# Edits to a minibinder against the molybdopterin synthase sulfur carrier subunit

The target was the molybdopterin synthase sulfur carrier subunit from Alteromonadaceae.

Target sequence: MIKVLFFAQLRETLGTEQCEVELDSCTINELKQQLIQSQPEWQQALTQANLLVAVNQAMANGQTVVKAGDEVALFPPVTGG

Starting binder sequence: QYGAGLSDAAAMREFRIMSKVNLQYYRQEGLSDSDLVQQIKNLILEGREVFRRVRDEVRRIIRDIFPKLAKELIDFFDSLQ

Predicted starting complex, target first:
Amino acid sequence: MIKVLFFAQLRETLGTEQCEVELDSCTINELKQQLIQSQPEWQQALTQANLLVAVNQAMANGQTVVKAGDEVALFPPVTGG
Amino acid sequence: QYGAGLSDAAAMREFRIMSKVNLQYYRQEGLSDSDLVQQIKNLILEGREVFRRVRDEVRRIIRDIFPKLAKELIDFFDSLQ
Repeated sequence: MIKVLFFAQLRETLGTEQCEVELDSCTINELKQQLIQSQPEWQQALTQANLLVAVNQAMANGQTVVKAGDEVALFPPVTGG
Repeated sequence: QYGAGLSDAAAMREFRIMSKVNLQYYRQEGLSDSDLVQQIKNLILEGREVFRRVRDEVRRIIRDIFPKLAKELIDFFDSLQ
């Protein structure tokens, strides 16, 4: 199980604060595609530019590999004023 | 919606993670400290009801993550009712 947390406005947009994904190992990009395959209505939110990612509470990116037991947090992009 | 329905511990974890990732993102992108300060102020405002209950922990997180910006951010936080 990979645990996925949705923070801030993303939680409100998706209507849930978390979900779990049954994968042994994948990249964050692959994880997003799996989520979209399961919940197609999430595509716009999960493919937004500069969506921020944390893995086990540290900044990560689309190429970061995650494994069962990892915790992934996703939240909206930071906009510079 | 931020912090609504979350335990105090969960809200603090979310705030810590988002603050750390925002700092790293702003530094990677070369965005200004004033824009980062505004983003963190927005996070504080959204969670103010929860953060009001755990003021010391919020101040500690701000000092730990943003030592150079801590005075401005804490002064803002302390000004909220």

All structures and effects on binding reported here came from computation rather than experiment.

## 1. Mutant V21T

Val21, in the binder's first helix, rested against target Leu52, Met59 and Phe75. V21T was predicted to be a roughly neutral edit, so the starting design remained the template, the best design so far. Thr21 kept all three contacts, and binder Asn42 gained one with target Val78. Threonine's valine-like shape probably let it fill the same space.

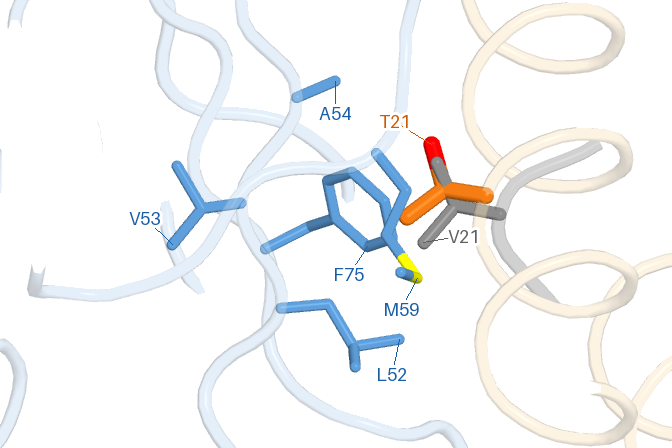
V21T is shown with the old side chain in gray, the new one in orange, and target residues including Leu52, Met59 and Phe75 in blue. Throughout, dashed lines are the polar contacts of just the one model drawn; the text follows the consensus of the predictions, so the two can differ.

## 2. Mutant L31K

Binder Leu31 lay in a loop with no stable target contact. Following L31K, the complex showed improved predicted binding, and the mutant became the template. Lys31 also stayed off the target, but binder Asn22 gained a hydrogen bond to the backbone of target Val78, suggesting an indirect effect.

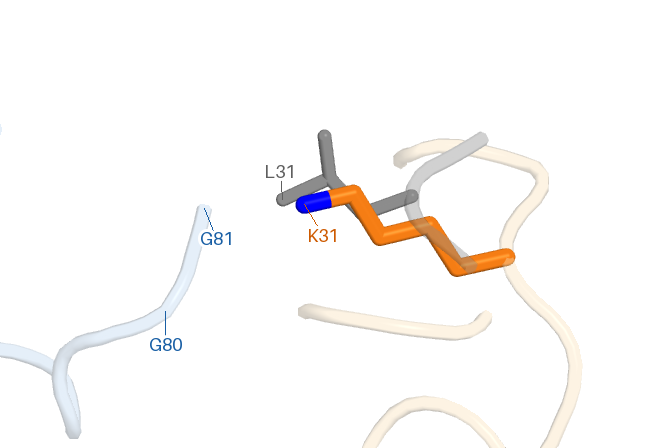
L31K is shown with target Gly80 and Gly81.

## 3. Mutant L6E/R13K

Binder loop residue Leu6 touched target Arg11, and Arg13 in the first helix formed a salt bridge with target Glu71. Predicted binding increased, and both edits entered the template. Lys13 preserved its salt bridge, while Glu6 formed a new one with Arg11. The added charge pair was a plausible cause, although neither edit was tested alone.

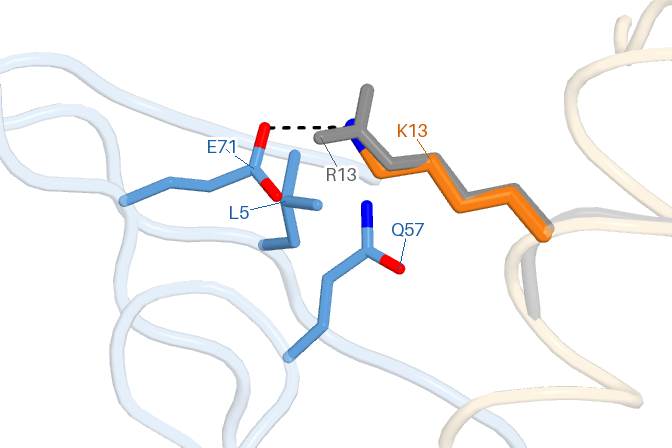
R13K is shown with target Leu5, Gln57 and Glu71.

## 4. Mutant N22Q

Asn22, in the binder's first helix, lay against target Val78 and hydrogen-bonded to its backbone. N22Q was a downgrade to modelled binding and was not kept. Gln22 only grazed target Leu52 and Val78, and binder Ile17 lost target Phe75. The longer side chain apparently misplaced the amide in this template, and new backbone hydrogen bonds to the target from binder Gln24 and Asn42 did not compensate.

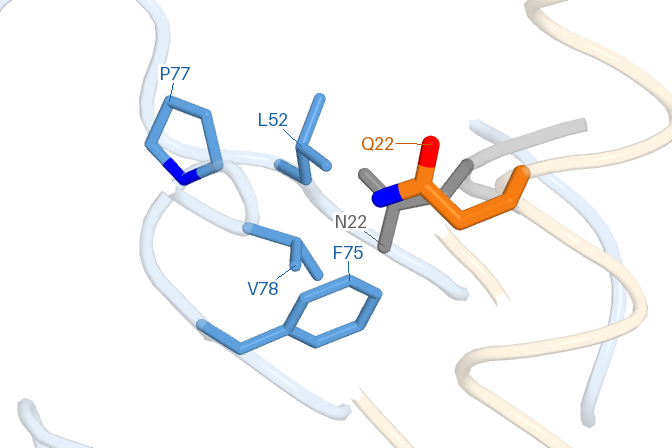
N22Q is shown with target Leu52, Phe75, Pro77 and Val78.

## 5. Mutant G3F/K13R/N22Q

Binder loop residue Gly3 had no consistent partner, Lys13 paired with target Glu71, and Asn22 bonded to target Val78. Following these edits, the complex showed greatly impaired predicted binding, and the template stood. Phe3 merely brushed target Arg11, Arg13 kept the salt bridge, and Gln22 again lacked the hydrogen bond. Binder Ile17, Lys20 and Gln39 also lost contacts, which may have deepened the decline.

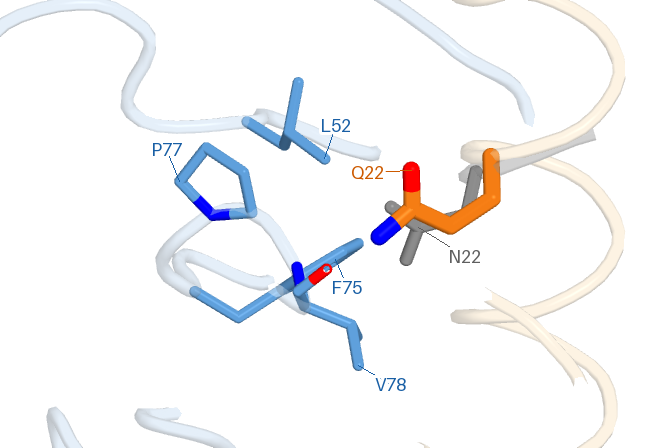
N22Q, one of three edits, is shown with target Leu52, Phe75, Pro77 and Val78.

## 6. Mutant G5R/I17A/Q39N

Binder Gly5 was a loop residue without a stable contact. Ile17 in the first helix met target Phe7, Gln57 and Phe75, and Gln39 in the second met target Val78 and Thr79. Predicted binding decreased sharply, and the edits were dropped. The binder could not be placed reliably, so its new contacts were unknown. Removing Ile17's bulk from between two aromatic rings was one possible cause.

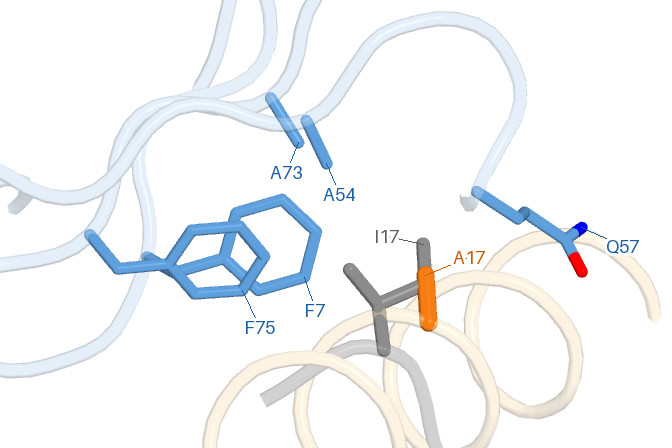
I17A is shown with target residues including Phe7, Gln57 and Phe75.

## 7. Mutant E14R

Glu14, in the binder's first helix, touched target Phe7, hydrogen-bonded to the backbone of target Ala8 and formed a salt bridge with target Arg11. E14R was a large downgrade to predicted binding and was discarded. Arg14 retained only the Phe7 contact and brought positive charge close to Arg11. Binder Met18 also lost Ala8, and Asn22 lost target Val78. Exchanging attraction for repulsion probably drove the result.

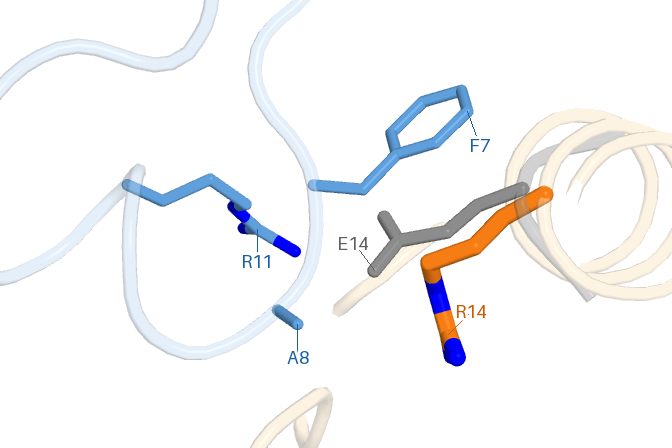
E14R is shown with target Phe7, Ala8 and Arg11.

## 8. Mutant A4L

Binder loop residue Ala4 made marginal contact with target Glu17. Following A4L, the complex showed essentially unchanged predicted binding, and the template was retained. Leu4 only skimmed target Arg11, presumably burying too little surface to matter.

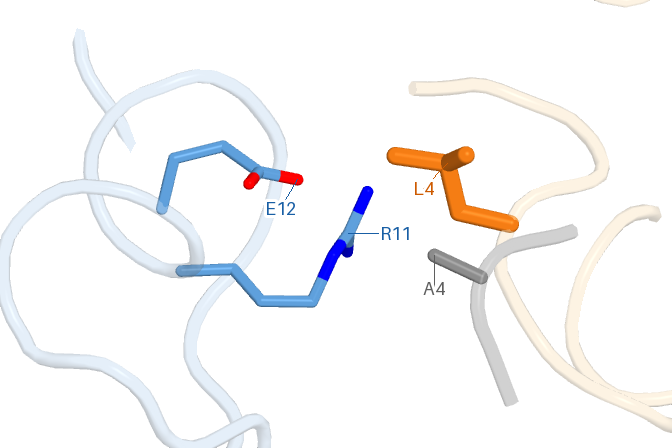
A4L is shown with target Arg11 and Glu12.

## 9. Mutant E6L/L23K

Binder Glu6 paired with target Arg11, whereas Leu23 in the first helix had no lasting target contact. Computed binding decreased, and neither edit was kept. Leu6 hardly reached Arg11, binder Ile17 lost target Phe75, and binder Asn22 lost its hold on target Val78. The missing salt bridge offered an explanation consistent with mutant 3, but L23K could also have contributed.

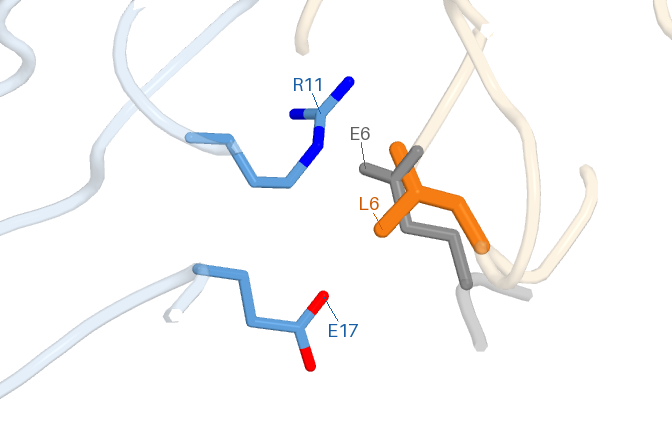
E6L is shown with target Arg11 and Glu17.

## 10. Mutant M18R/N22Q/L23K

In the binder's first helix, Met18 contacted target Phe7, Ala8 and Phe75, Asn22 bonded to target Val78, and Leu23 had no regular partner. The combination was an upgrade to predicted binding and became the template.

Arg18 lay against Phe7 and Phe75, Gln22 kept both the Val78 contact and its hydrogen bond, and binder Asn42 bonded to the backbone of target Thr79. Arginine's flat, charged end can interact favorably with aromatic rings, which may have helped, although no edit could be credited alone. N22Q had been unfavorable by itself, so its fit appeared to depend on its neighbors.

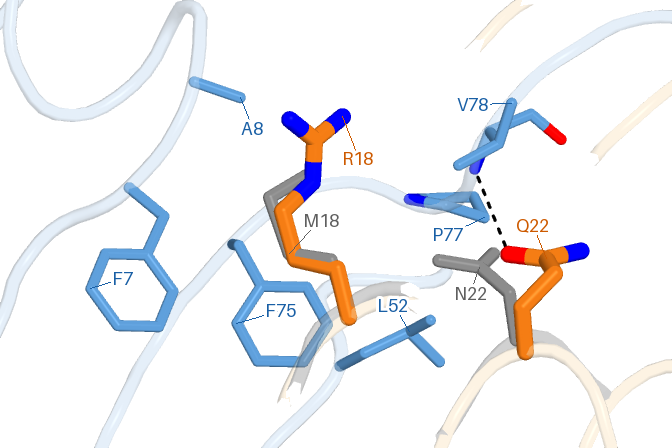
M18R and N22Q are shown with target residues including Phe7, Phe75 and Val78.

## 11. Mutant E6D/Q22H

In the new template, binder Glu6 no longer had a stable target contact, while Gln22 bonded to target Val78. Following E6D and Q22H, the complex showed impaired modelled binding, and the template stayed. Asp6 likewise had no partner, and His22 preserved the Val78 interactions. However, binder Tyr25 lost target Leu52 and Pro77, and binder Gln39 lost Val78. The rigid histidine ring may have disturbed the surrounding packing.

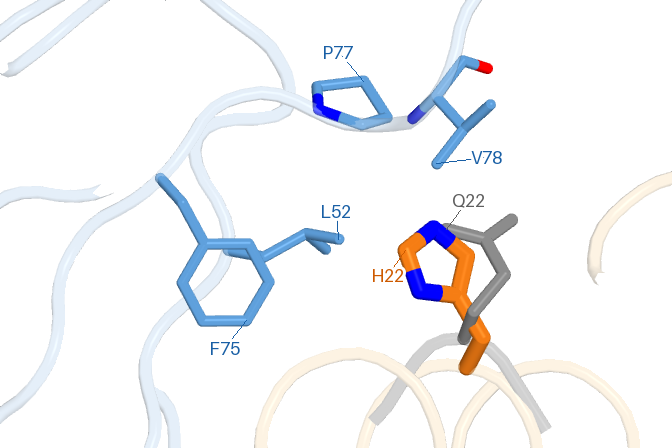
Q22H is shown with target Leu52, Phe75, Pro77 and Val78.

## 12. Mutant I17V/Q22V

Binder Ile17 touched target Phe7, Gln57 and Phe75, and Gln22 held target Val78. Predicted binding fell steeply with the two valines, which were not carried forward. Val17 no longer reached Phe75, and Val22, lacking a polar side chain, only grazed Val78. Binder Tyr25 lost target Pro77, and Asn42 lost its bond to target Thr79. Both replacements were probably too short, though their effects were not separated.

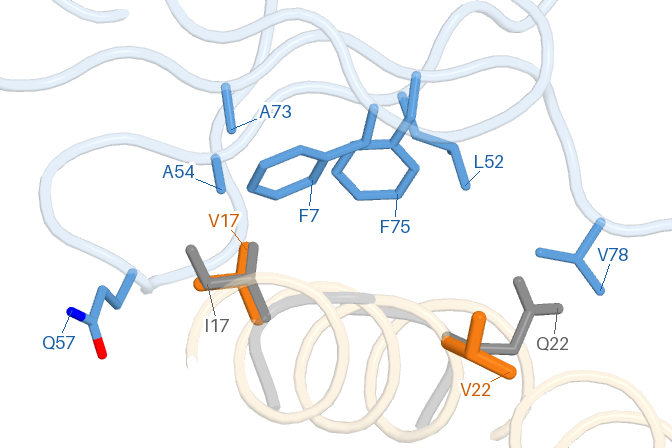
I17V and Q22V are shown with target residues including Phe7, Gln57, Phe75 and Val78.

## 13. Mutant K13N/Q28V

Binder Lys13 paired with target Glu71, and Gln28, further along the same helix, touched target Met59. These edits were a large downgrade to computed binding, leaving the template in place. Asn13 made only glancing contacts, and Val28 had no stable one. Loss of the salt bridge, which both lysine and arginine had supported, was a likely factor alongside the lost Met59 contact.

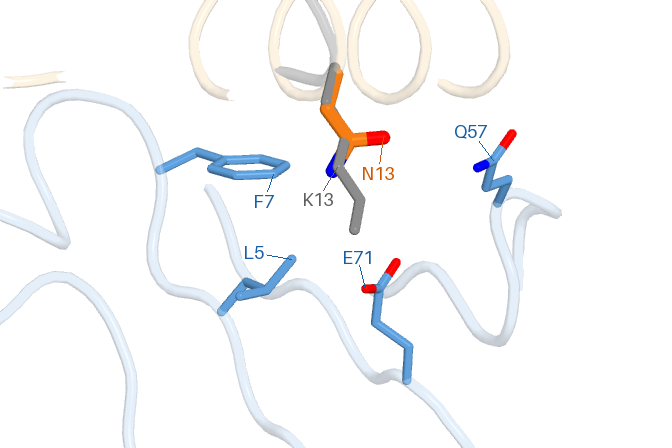
K13N is shown with target Leu5, Phe7, Gln57 and Glu71.

## 14. Mutant L43Y

Leu43, in the binder's second helix, rested against target Val78. Following L43Y, the complex showed much weaker predicted binding, and the edit was rejected. Tyr43 still touched Val78, and binder Arg18 gained target Ala8, so the contacts did not explain the decline. The larger, more polar ring may have fitted this position poorly.

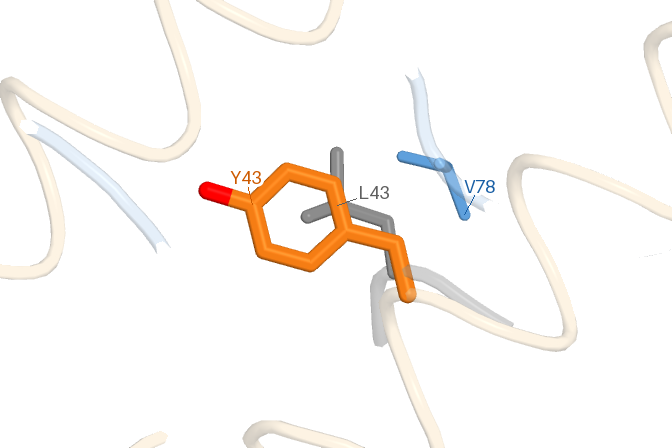
L43Y is shown with target Val78.

## 15. Mutant Q1K/Y25F/Q39I

Gln1 at the binder's N-terminus brushed target Arg11, and Tyr25 in the first helix covered target Leu52, Met59 and Pro77. Binder Gln39 touched target Val78 and Gly80, hydrogen-bonding to the latter's backbone. Predicted binding decreased, and the template was kept.

Phe25 lost Pro77, and Ile39 lay along target Val78 to Gly80 without the hydrogen bond. These losses apparently outweighed new backbone hydrogen bonds from Lys1 to target Arg11 and Glu12, and a restored salt bridge between binder Glu6 and Arg11.

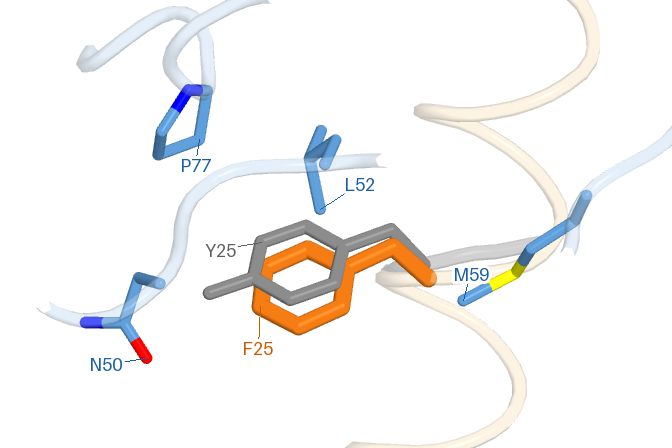
Y25F is shown with target Asn50, Leu52, Met59 and Pro77.

## 16. Mutant R18K

Binder Arg18 lay against target Phe7 and Phe75. R18K was a major downgrade to predicted binding and was not adopted. Lys18 touched the same two rings, so the contacts alone gave no explanation. Positive charge was evidently insufficient, and arginine's broad guanidinium group may have covered the aromatic surface better than lysine's compact amine.

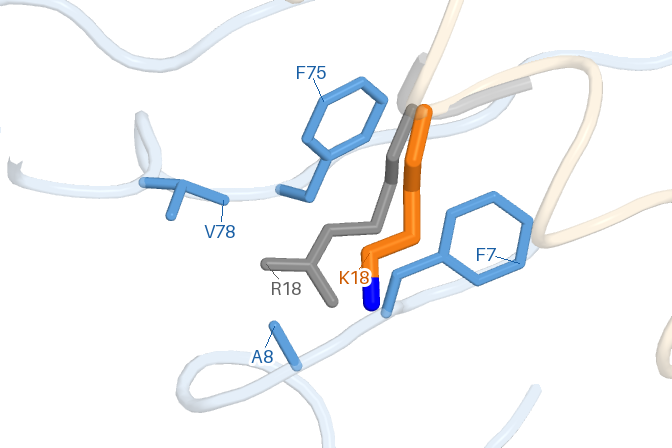
R18K is shown with target Phe7, Ala8, Phe75 and Val78.

## 17. Mutant Q22L

Binder Gln22 contacted target Val78 and hydrogen-bonded to its backbone. Following Q22L, the complex showed impaired predicted binding, and the template was unchanged. Leu22 made no persistent contact, and binder Ile17, Tyr25 and Asn42 lost their links to target Phe75, Pro77 and Thr79, respectively. The hydrogen bond, unavailable to a leucine side chain, probably helped to seat these neighbors.

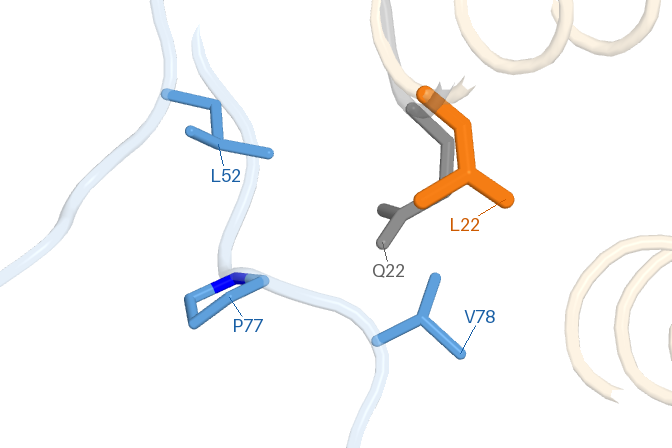
Q22L is shown with target Leu52, Pro77 and Val78.

## The best design and the target's preferences

Mutant 10 was the best design overall, carrying L6E, R13K, M18R, N22Q, L23K and L31K. Its predicted binding was far better than that of the starting design, and its interface was modelled with confidence.

Final binder sequence: QYGAGESDAAAMKEFRIRSKVQKQYYRQEGKSDSDLVQQIKNLILEGREVFRRVRDEVRRIIRDIFPKLAKELIDFFDSLQ

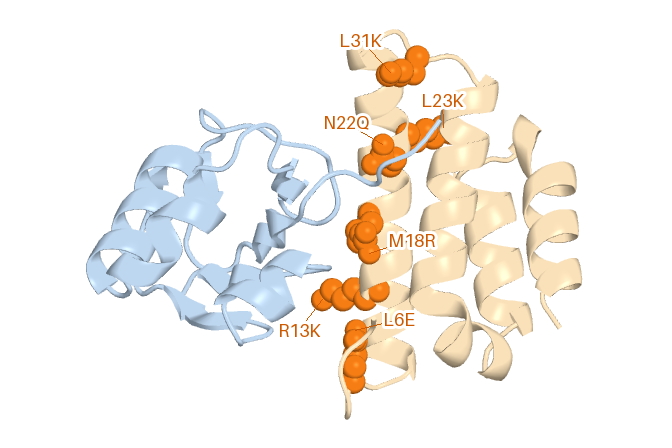
The whole final complex is shown with the target in pale blue, the binder in pale orange, and side chains that differ from the start as orange spheres.

The predictions favored a first helix that covered the target's nonpolar surface at Phe7, Leu52, Met59 and Phe75. On the binder, this meant a bulky aliphatic residue at 17, arginine rather than lysine at 18, valine or threonine at 21, and probably tyrosine at 25. Complementary charges flanked this patch, with an acid at 14 facing target Arg11 and a base at 13 facing target Glu71. The evidence for positions 13, 17 and 25 came only from combined edits.

Along the target's C-terminal tail, Val78 to Gly81, the models favored amide side chains at binder positions 22, 39 and 42 that could hydrogen-bond to the backbone, with leucine at 43 beside Val78. The preferred amide length at 22 appeared to depend on nearby residues. The predictions argued against positive charge at 14, loss of charge at 13, shorter side chains at 17, nonpolar residues at 22 and tyrosine at 43.